# A Nanobody Against a Fusarium Chromo Domain Protein

The starting design was a nanobody modelled with its binding loops against the β-strands of a chromo domain-containing protein from the Fusarium sambucinum species complex.

Target sequence: MANRNHTAYFYEPGQGPRPYMPFAGSNDSDVEIISHCINRTDCTVEMWVTWCNGSQTMLCSEYDVQTVKPNKVYEYWRNLGGRFSTTGLSMYHVFDIIDECRSKYHVRWTGYDEDEATWESKVKIKRICPRAVLDWRYCKRETVSTLTNVV

Starting nanobody: QVQLVESGGSLVQPGGSLRLSCAASGRTINSLWMGWFRQAPGKEREFVAAIVPGSDHANYADSAKGRFTLSRDNTKNTVYLQMNSLKPDDTAVYYCAASELNYLPTYPEDYAYWGQGTQVTVSS

The predicted pose of the binder on its target:
């Protein structure tokens, strides 16, 4: 179990549609993260992404890049020696919920893979990231519906 | 809020080399797209190259690929365009420009800050 020193979680209000990311459909080998910018006010990261053999380039939030090219995000930080050692950011943002038990959600953090996910109180996650809870409940509802229809 | 001053334009022979410099003030160039355009008489201003904020990665127009190299020196707040294998068709006024866009800016209207230009002439 990864034990990180969490000082605070930042709830991201005003969640709207994610921006169009043309590189989402590109082969992983054609997509590269080449640099990043740190916003120290909200402890978020934006990433410069290239595709089409390096001929196309855009700035995209780390969260959004992780939704379409998660392994590129993990590899980028690994190649720099780790996200914390590179950025100094100790406030973590919820990426998604990957499992649950009675009183806790298994939470994946933005910039970190599933191996570093942590079990967090449901009360806490419902307060700081209700979007992730809603997405998780929808995902479970669709899974049950699909299984019922097949059977 | 960004001032750009180009230098290094000169008369050179075909096949020669030349390095252009663009010194910036007002903001660090590491947070900006830094680019070069060129304009020959009677033609529209044409994209040459741009370097990605925070990176050594640069994008080049087809006419510049393999011959020109764009680099930055953050300690001097300056970008350089190294031009090799120069041809008469490279004759133009070269402009340094800076942009804050969140995607590759290849059009003149994408750039908010411009230098005065430096003349490069390639003649036999």
């Amino acid at each position: 179990m990864a034990n990180r020193n969490h000082t605070a979680y930042f709830y991201e209000p005003g969640q709207g549609p994610r921006p169009y990311m043309p590189f989402a459909g590109s082969n992983d080998s054609d997509v590269e993260i080449i640099s990043h910018c740190i916003n120290r006010t909200d402890c978020t990261v934006e990433m410069w992404v290239t595709w089409c053999n390096g001929s196309q380039t855009m700035l995209c939030s780390e969260y959004d890049v992780q939704t379409v090219k998660p392994n590129k995000v993990y590899e980028y930080w690994r190649n720099l020696g780790g996200r914390f050692s590179t950025t100094g950011l100790s406030m973590y943002h919820v990426f998604d919920i990957i499992d649950e038990c009675r009183s806790k959600y298994h939470v994946r953090w933005t910039g970190y893979d599933e191996d570093e996910a942590t079990w967090e109180s449901k009360v806490k996650i419902k307060r700081i990231c209700p979007r992730a809870v809603l997405d998780w409940r929808y995902c479970k509802r669709e899974t049950v519906s699909t299984l019922t229809n097949v059977v | 809020q960004v001032q750009l001053v180009e230098s290094g334009g000169s008369l050179v022979q075909p096949g020669g080399s030349l390095r252009l410099s663009c010194a910036a003030s007002g903001r660090t160039i590491n947070s900006l797209w830094m680019g070069w355009f060129r304009q020959a008489p009677g033609k529209e201003r044409e994209f040459v190259a741009a370097i990605v904020p925070g990176s050594d990665h640069a994008n080049y127009a087809d006419s510049a690929k393999g011959r020109f190299t764009l680099s930055r020196d953050n300690t001097k707040n300056t970008v350089y365009l190294q031009m090799n294998s120069l041809k008469p068709d490279d004759t133009a006024v070269y402009y340094c420009a800076a942009s804050e866009l969140n995607y590759l800016p290849t059009y003149p209207e994408d750039y908010a800050y411009w230098g005065q230009g430096t003349q490069v002439t390639v003649s036999s």

All structures here were computed, so every effect on binding is a prediction rather than a measurement. Numbering runs sequentially along each chain and follows no antibody convention.

The binder's Trp33, in CDR1, lay against target Trp48 and Thr57. In CDR2, Val52, Pro53 and His57 covered target Ile34, Trp48 and Thr50. The binder's Pro53 backbone hydrogen-bonded to target Ser35, and its His57 and Asn59 to the backbone of target Gly54. In CDR3, Asn102 and Leu104 paired backbone to backbone with target Leu59 and Thr57, while Tyr103 rested on target Met58.

Each trial modified the incumbent, the best design up to that point.

## The CDR3 strand and its surroundings

Trial 1 introduced N102R and L104Q, and the variant outperformed the starting design in silico by a wide margin. Both positions kept their backbone pairing, and Arg102 added a salt bridge to target Glu46, although the binder's Asn59 lost its hydrogen bond. A long, positive side chain reaching an acidic neighbour is the likeliest explanation, but the substitutions were not tested separately. Both were carried forward.

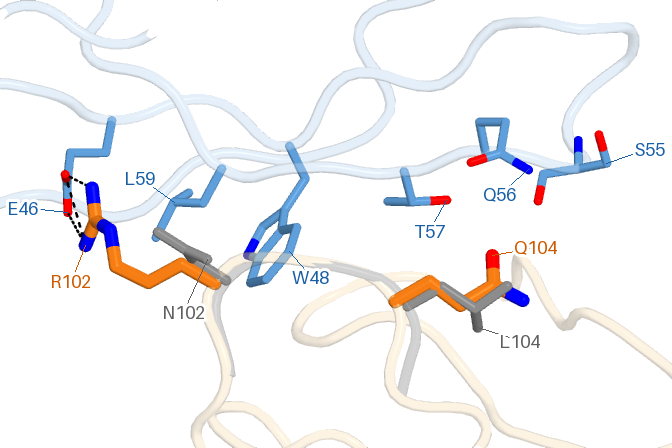
N102R and L104Q near target Glu46, Thr57 and Leu59, with old side chains gray, new ones orange and target residues blue. Only one of the repeated predictions is pictured each time, with dashes for its possible hydrogen bonds; a bond that most other predictions lack is treated as absent in the text.

Trial 2 combined N30D, G54Y, Y103W and Q104L, outperforming the incumbent in silico. Where the binder's glycine had only grazed target Ser35, Tyr54 packed against target Cys37, and the Asn59 hydrogen bond returned. Binder position 30 still had no stable contact, 103 remained peripheral, and 104 kept its backbone pairing. No single substitution could be credited, and all four were retained.

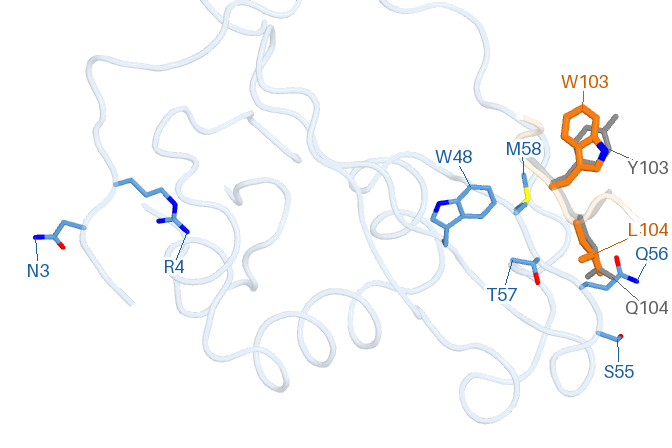
Y103W and Q104L beside target Trp48, Thr57 and Met58.

## CDR2 and the surface around target Trp48

With V52N, P53R, H57T and R102I, trial 3 underperformed severely in silico. No reliable binding pose emerged. The original residues had covered target Ile34, Trp48 and Thr50 and supplied the salt bridge, so the variant may have sacrificed nonpolar packing and charge pairing together.

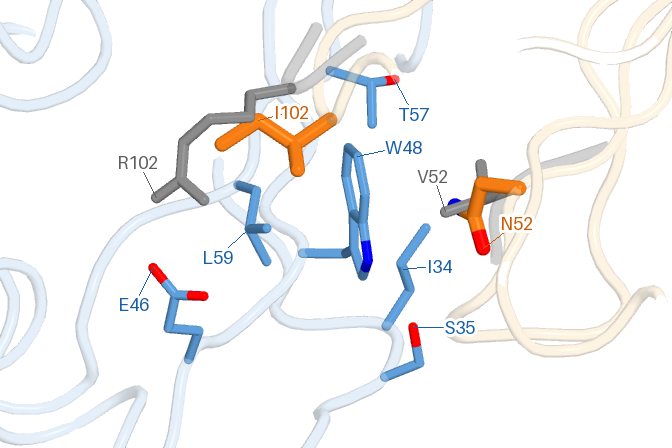
R102I and V52N overlaid on the earlier pose, near target Ile34, Glu46 and Trp48.

Trial 4, P53L with S55R, also fell far short of the incumbent in silico and could not be placed with confidence. The binder's Pro53 had contacted target Ser35 and Trp48, whereas its Ser55 only brushed target Ile34 and Ser35. Losing proline's rigidity may have loosened the loop, or arginine may have crowded it.

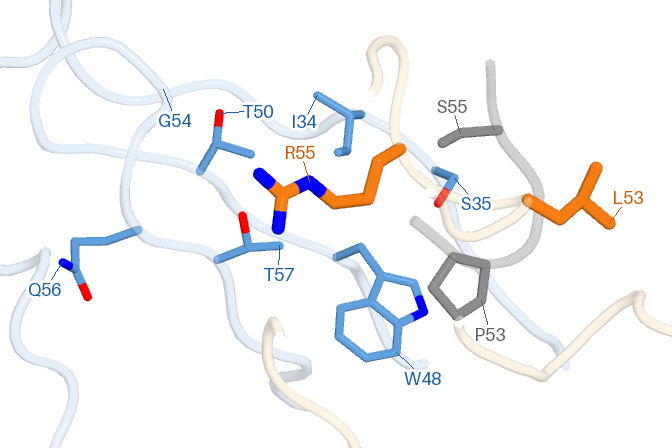
S55R and P53L overlaid on the earlier pose, near target Ile34, Ser35 and Trp48.

Y54G and W103E, in trial 5, left performance in silico about level, and the incumbent stayed. The binder gave up its packing on target Cys37, while Glu103 settled against target Met58, which tryptophan had hardly reached. Either neither aromatic ring mattered much, or the changes offset each other.

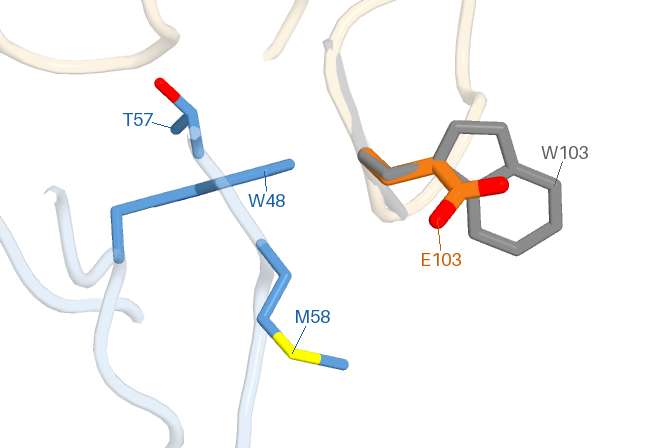
W103E beside target Trp48, Thr57 and Met58.

Trial 6 paired V52T with H57F and outperformed the incumbent in silico, replacing it. Thr52, branched like valine, still met target Ile34 and Trp48 but no longer packed on target Thr57. Phe57 kept histidine's contacts with target Ile34 and Thr50 and extended to target Gly54. A more hydrophobic ring plausibly suited this patch, though threonine may have contributed.

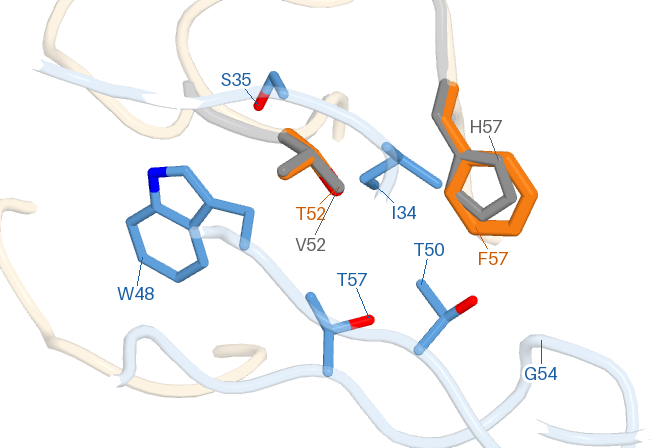
V52T and H57F among target Ile34, Trp48, Thr50 and Gly54.

## The surface near target Glu46 and Leu59

In trial 7, S55T and R102G produced a design that underperformed heavily in silico, with no dependable pose. The binder's Ser55 had been a marginal contact. Glycine at 102, however, could neither reach target Glu46 nor offer a side chain to target Leu59, making it the more likely cause.

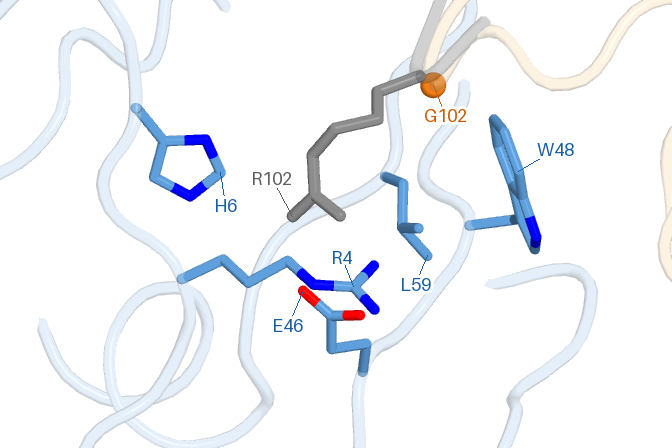
R102G overlaid on the earlier pose, near target Glu46 and Leu59.

Trial 8 brought together S55R, F57E, L101Y and W103R, and it too underperformed by a large margin in silico. Its placement was uncertain. Of the binder residues replaced, only Phe57 had packed substantially, and a charged glutamate would probably sit poorly against target Ile34. The other substitutions could also have disturbed the loops.

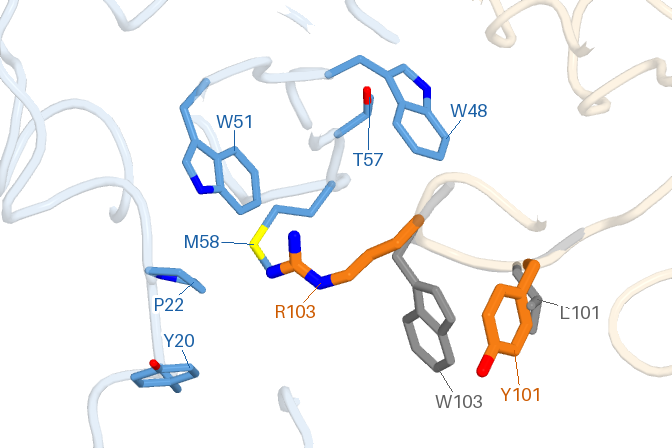
W103R and L101Y overlaid on the earlier pose, near target Trp48, Thr57 and Met58.

The R102H and L104S variant of trial 9 greatly underperformed the incumbent in silico. Both backbone pairings survived, His102 still packed on target Leu59, and Ser104 even added packing and hydrogen bonding with target Thr57. The salt bridge was gone, however, suggesting that the shorter, mostly neutral histidine could not stand in for arginine.

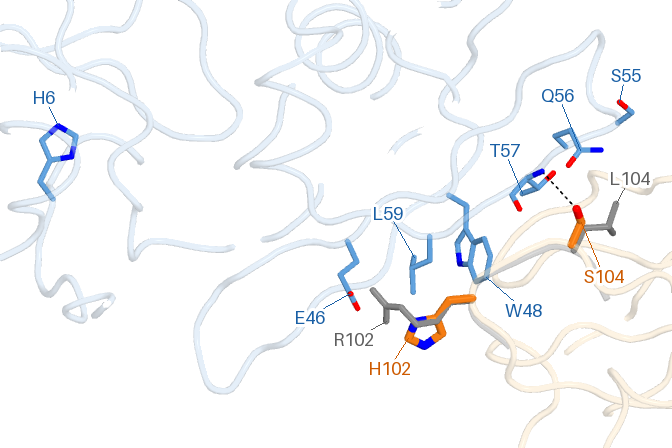
R102H and L104S beside target Glu46, Thr57 and Leu59.

Trial 10 made W33F, Y54G, R102N and W103R, and performance in silico dropped sharply. Phe33 retained target Trp48 but lost target Thr57, the binder's Gly54 left target Cys37 uncovered, and Arg103 stayed peripheral. Asn102 preserved the strand pairing without the salt bridge. Since Y54G had been tolerated in trial 5, the smaller ring at 33 and the missing charge at 102 were stronger suspects.

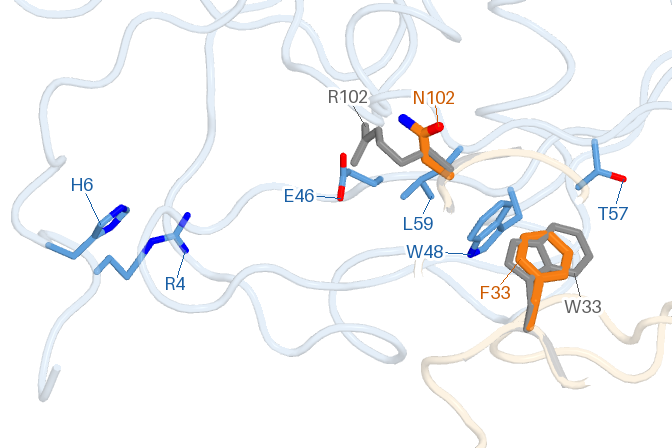
R102N and W33F near target Glu46, Trp48, Thr57 and Leu59.

T52R with R102T, in trial 11, underperformed drastically in silico and yielded no trustworthy pose. Arginine was probably too large for the space Thr52 had filled against target Ile34 and Trp48. Threonine at 102 also removed the partner of target Glu46, so moving the positive charge between loops evidently did not compensate.

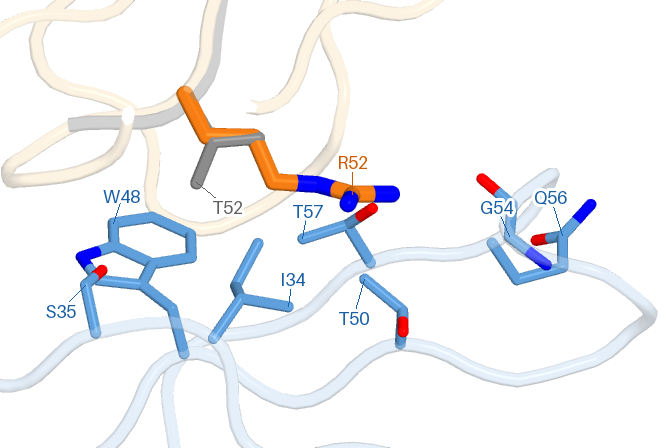
T52R overlaid on the earlier pose, near target Ile34 and Trp48.

## The rim and centre of the interface

Trial 12 tested F57Y and L101I, which roughly matched the incumbent in silico and were not adopted. Tyr57 kept the packing on target Ile34 and Thr50 and exchanged packing on target Gly54 for a hydrogen bond to its backbone. Ile101, like leucine, only skimmed target Trp48. Both conservative changes appeared tolerable.

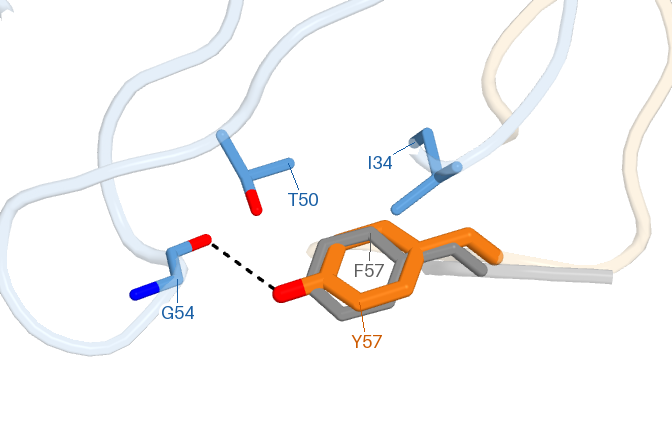
F57Y beside target Ile34, Thr50 and Gly54.

Trial 13, carrying P53S and N59D, underperformed badly in silico, and its binding mode was unresolved. Serine lacked the proline ring that had rested on target Trp48. Aspartate, unlike the binder's Asn59, could not donate a side-chain hydrogen bond to the backbone of target Gly54. Either loss might have been responsible.

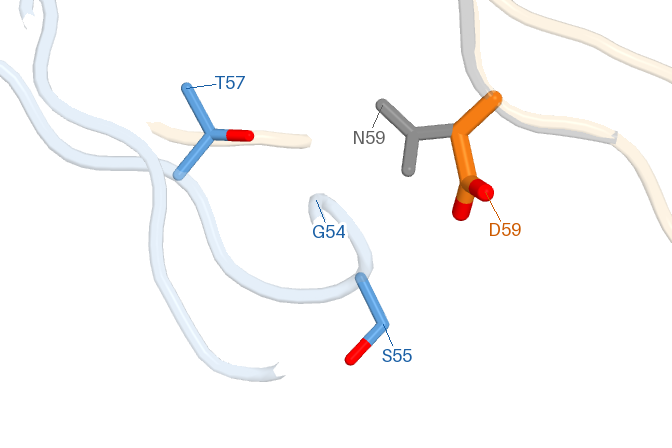
N59D overlaid on the earlier pose, near target Gly54, Ser55 and Thr57.

After P53W and L101I in trial 14, the design again underperformed steeply in silico, without a credible pose. The peripheral L101I had been tolerated in trial 12, which implicated the loss of the binder's Pro53. Because small and large replacements had both fared poorly, proline's particular shape and backbone constraint seemed to matter.

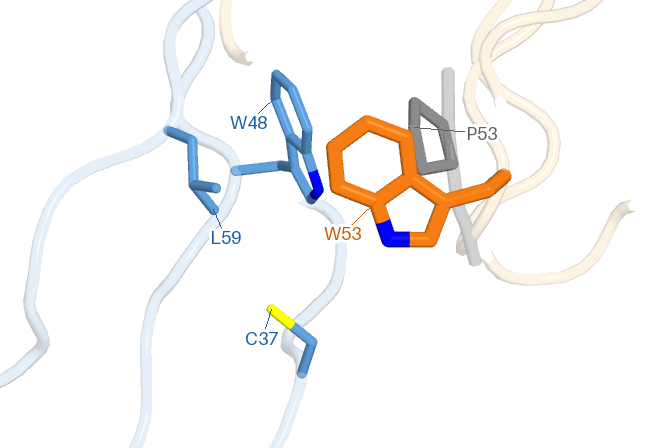
P53W overlaid on the earlier pose, near target Cys37, Trp48 and Leu59.

Trial 15 combined Y54Q, N59Y, R102L and W103Y and fell well below the incumbent in silico by a wide gap. No pose could be trusted. The changes replaced the binder's partners for target Cys37, Gly54 and Glu46, along with a peripheral ring. Leucine's inability to pair with glutamate was one plausible cause among several.

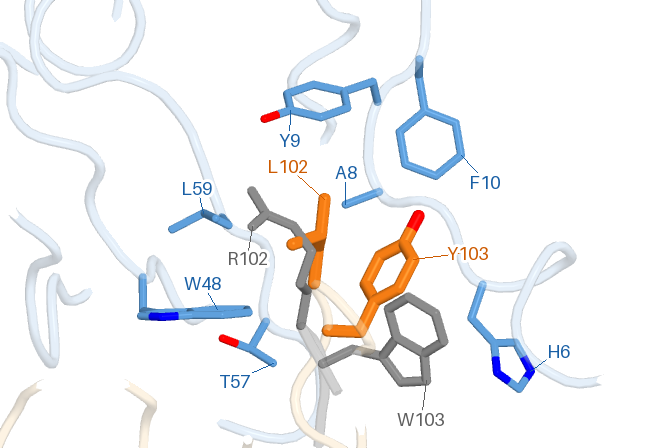
R102L and W103Y near target Trp48, Thr57 and Leu59.

N59Y and L104N made up trial 16, which underperformed very substantially in silico. The binder's Tyr59 lost the bond to target Gly54 and found no stable alternative. Asn104 kept its backbone pairing while adding hydrogen bonds to target Ser55 and Thr57 and packing on target Gln56 and Thr57. These contacts did not readily explain the decline, since trial 1 had improved despite losing the same Gly54 bond.

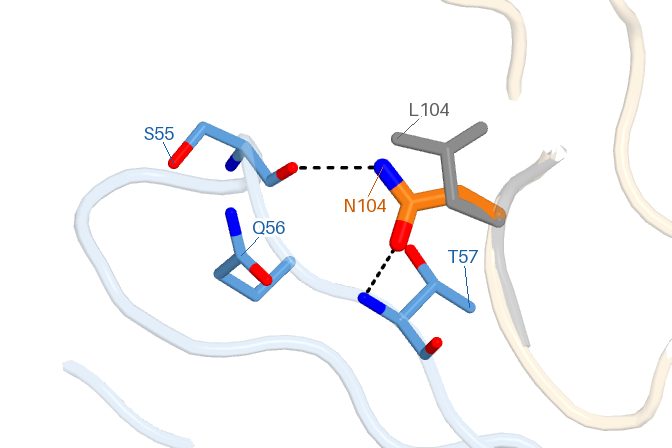
L104N beside target Ser55, Gln56 and Thr57.

Trial 17 applied W33Q, Y54I, F57N and R102L and underperformed severely in silico. The nanobody shifted to a different pose. Gln33 had no lasting contact, while Ile54, Asn57 and Leu102 gathered around target Tyr92, Trp109 and Tyr112. Removing three aromatic rings and the salt bridge probably left too little to hold the original site.

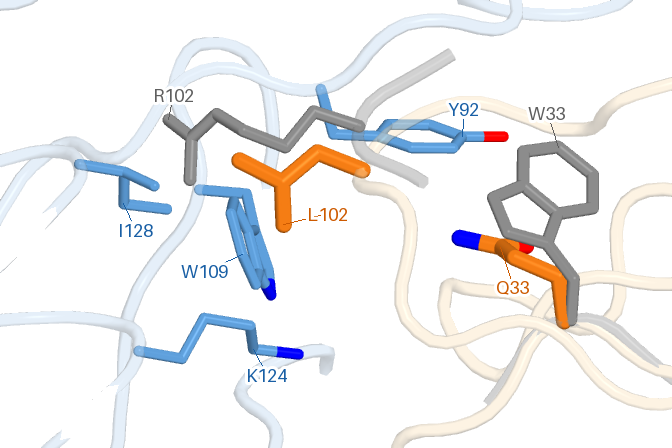
R102L and W33Q near target Tyr92, Trp109 and Ile128, with the old binder overlaid on the new pose.

## What the target wants from a binder

The best design came from trial 6. It carried N30D, V52T, G54Y, H57F, N102R and Y103W, had a confidently predicted interface, and far outperformed the start in silico.

Final nanobody: QVQLVESGGSLVQPGGSLRLSCAASGRTIDSLWMGWFRQAPGKEREFVAAITPYSDFANYADSAKGRFTLSRDNTKNTVYLQMNSLKPDDTAVYYCAASELRWLPTYPEDYAYWGQGTQVTVSS

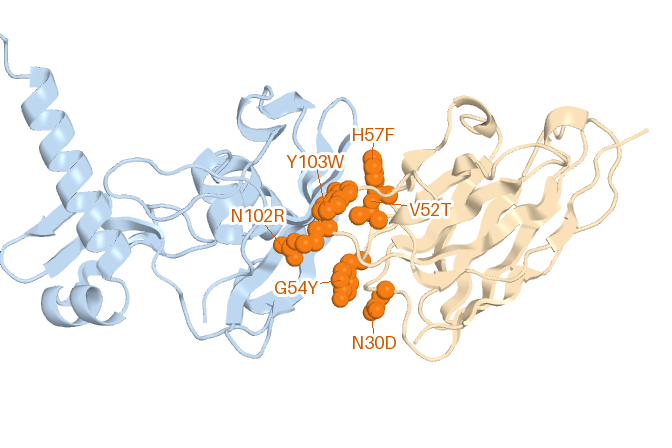
The final complex, with the target pale blue, the binder pale orange and side chains that differ from the start as orange spheres.

The predictions favor a CDR3 that pairs its backbone with target Thr57 and Leu59 and presents Arg102 to target Glu46. Every variant that gave up this arginine fared far worse, although each carried other substitutions. Around target Ile34, Trp48 and Thr50, they favor a binder with Trp33, a compact branched residue at 52, Pro53, and phenylalanine or tyrosine at 57. Binder positions 54, 101 and 103 appeared more permissive.

The predictions also favor keeping the binder's Asn59, Ser55 and Leu104, on less direct evidence. They argue against replacing its Pro53, placing charges at 52 or 57, or relying on short polar residues at 104, whose extra hydrogen bonds came only in much poorer designs.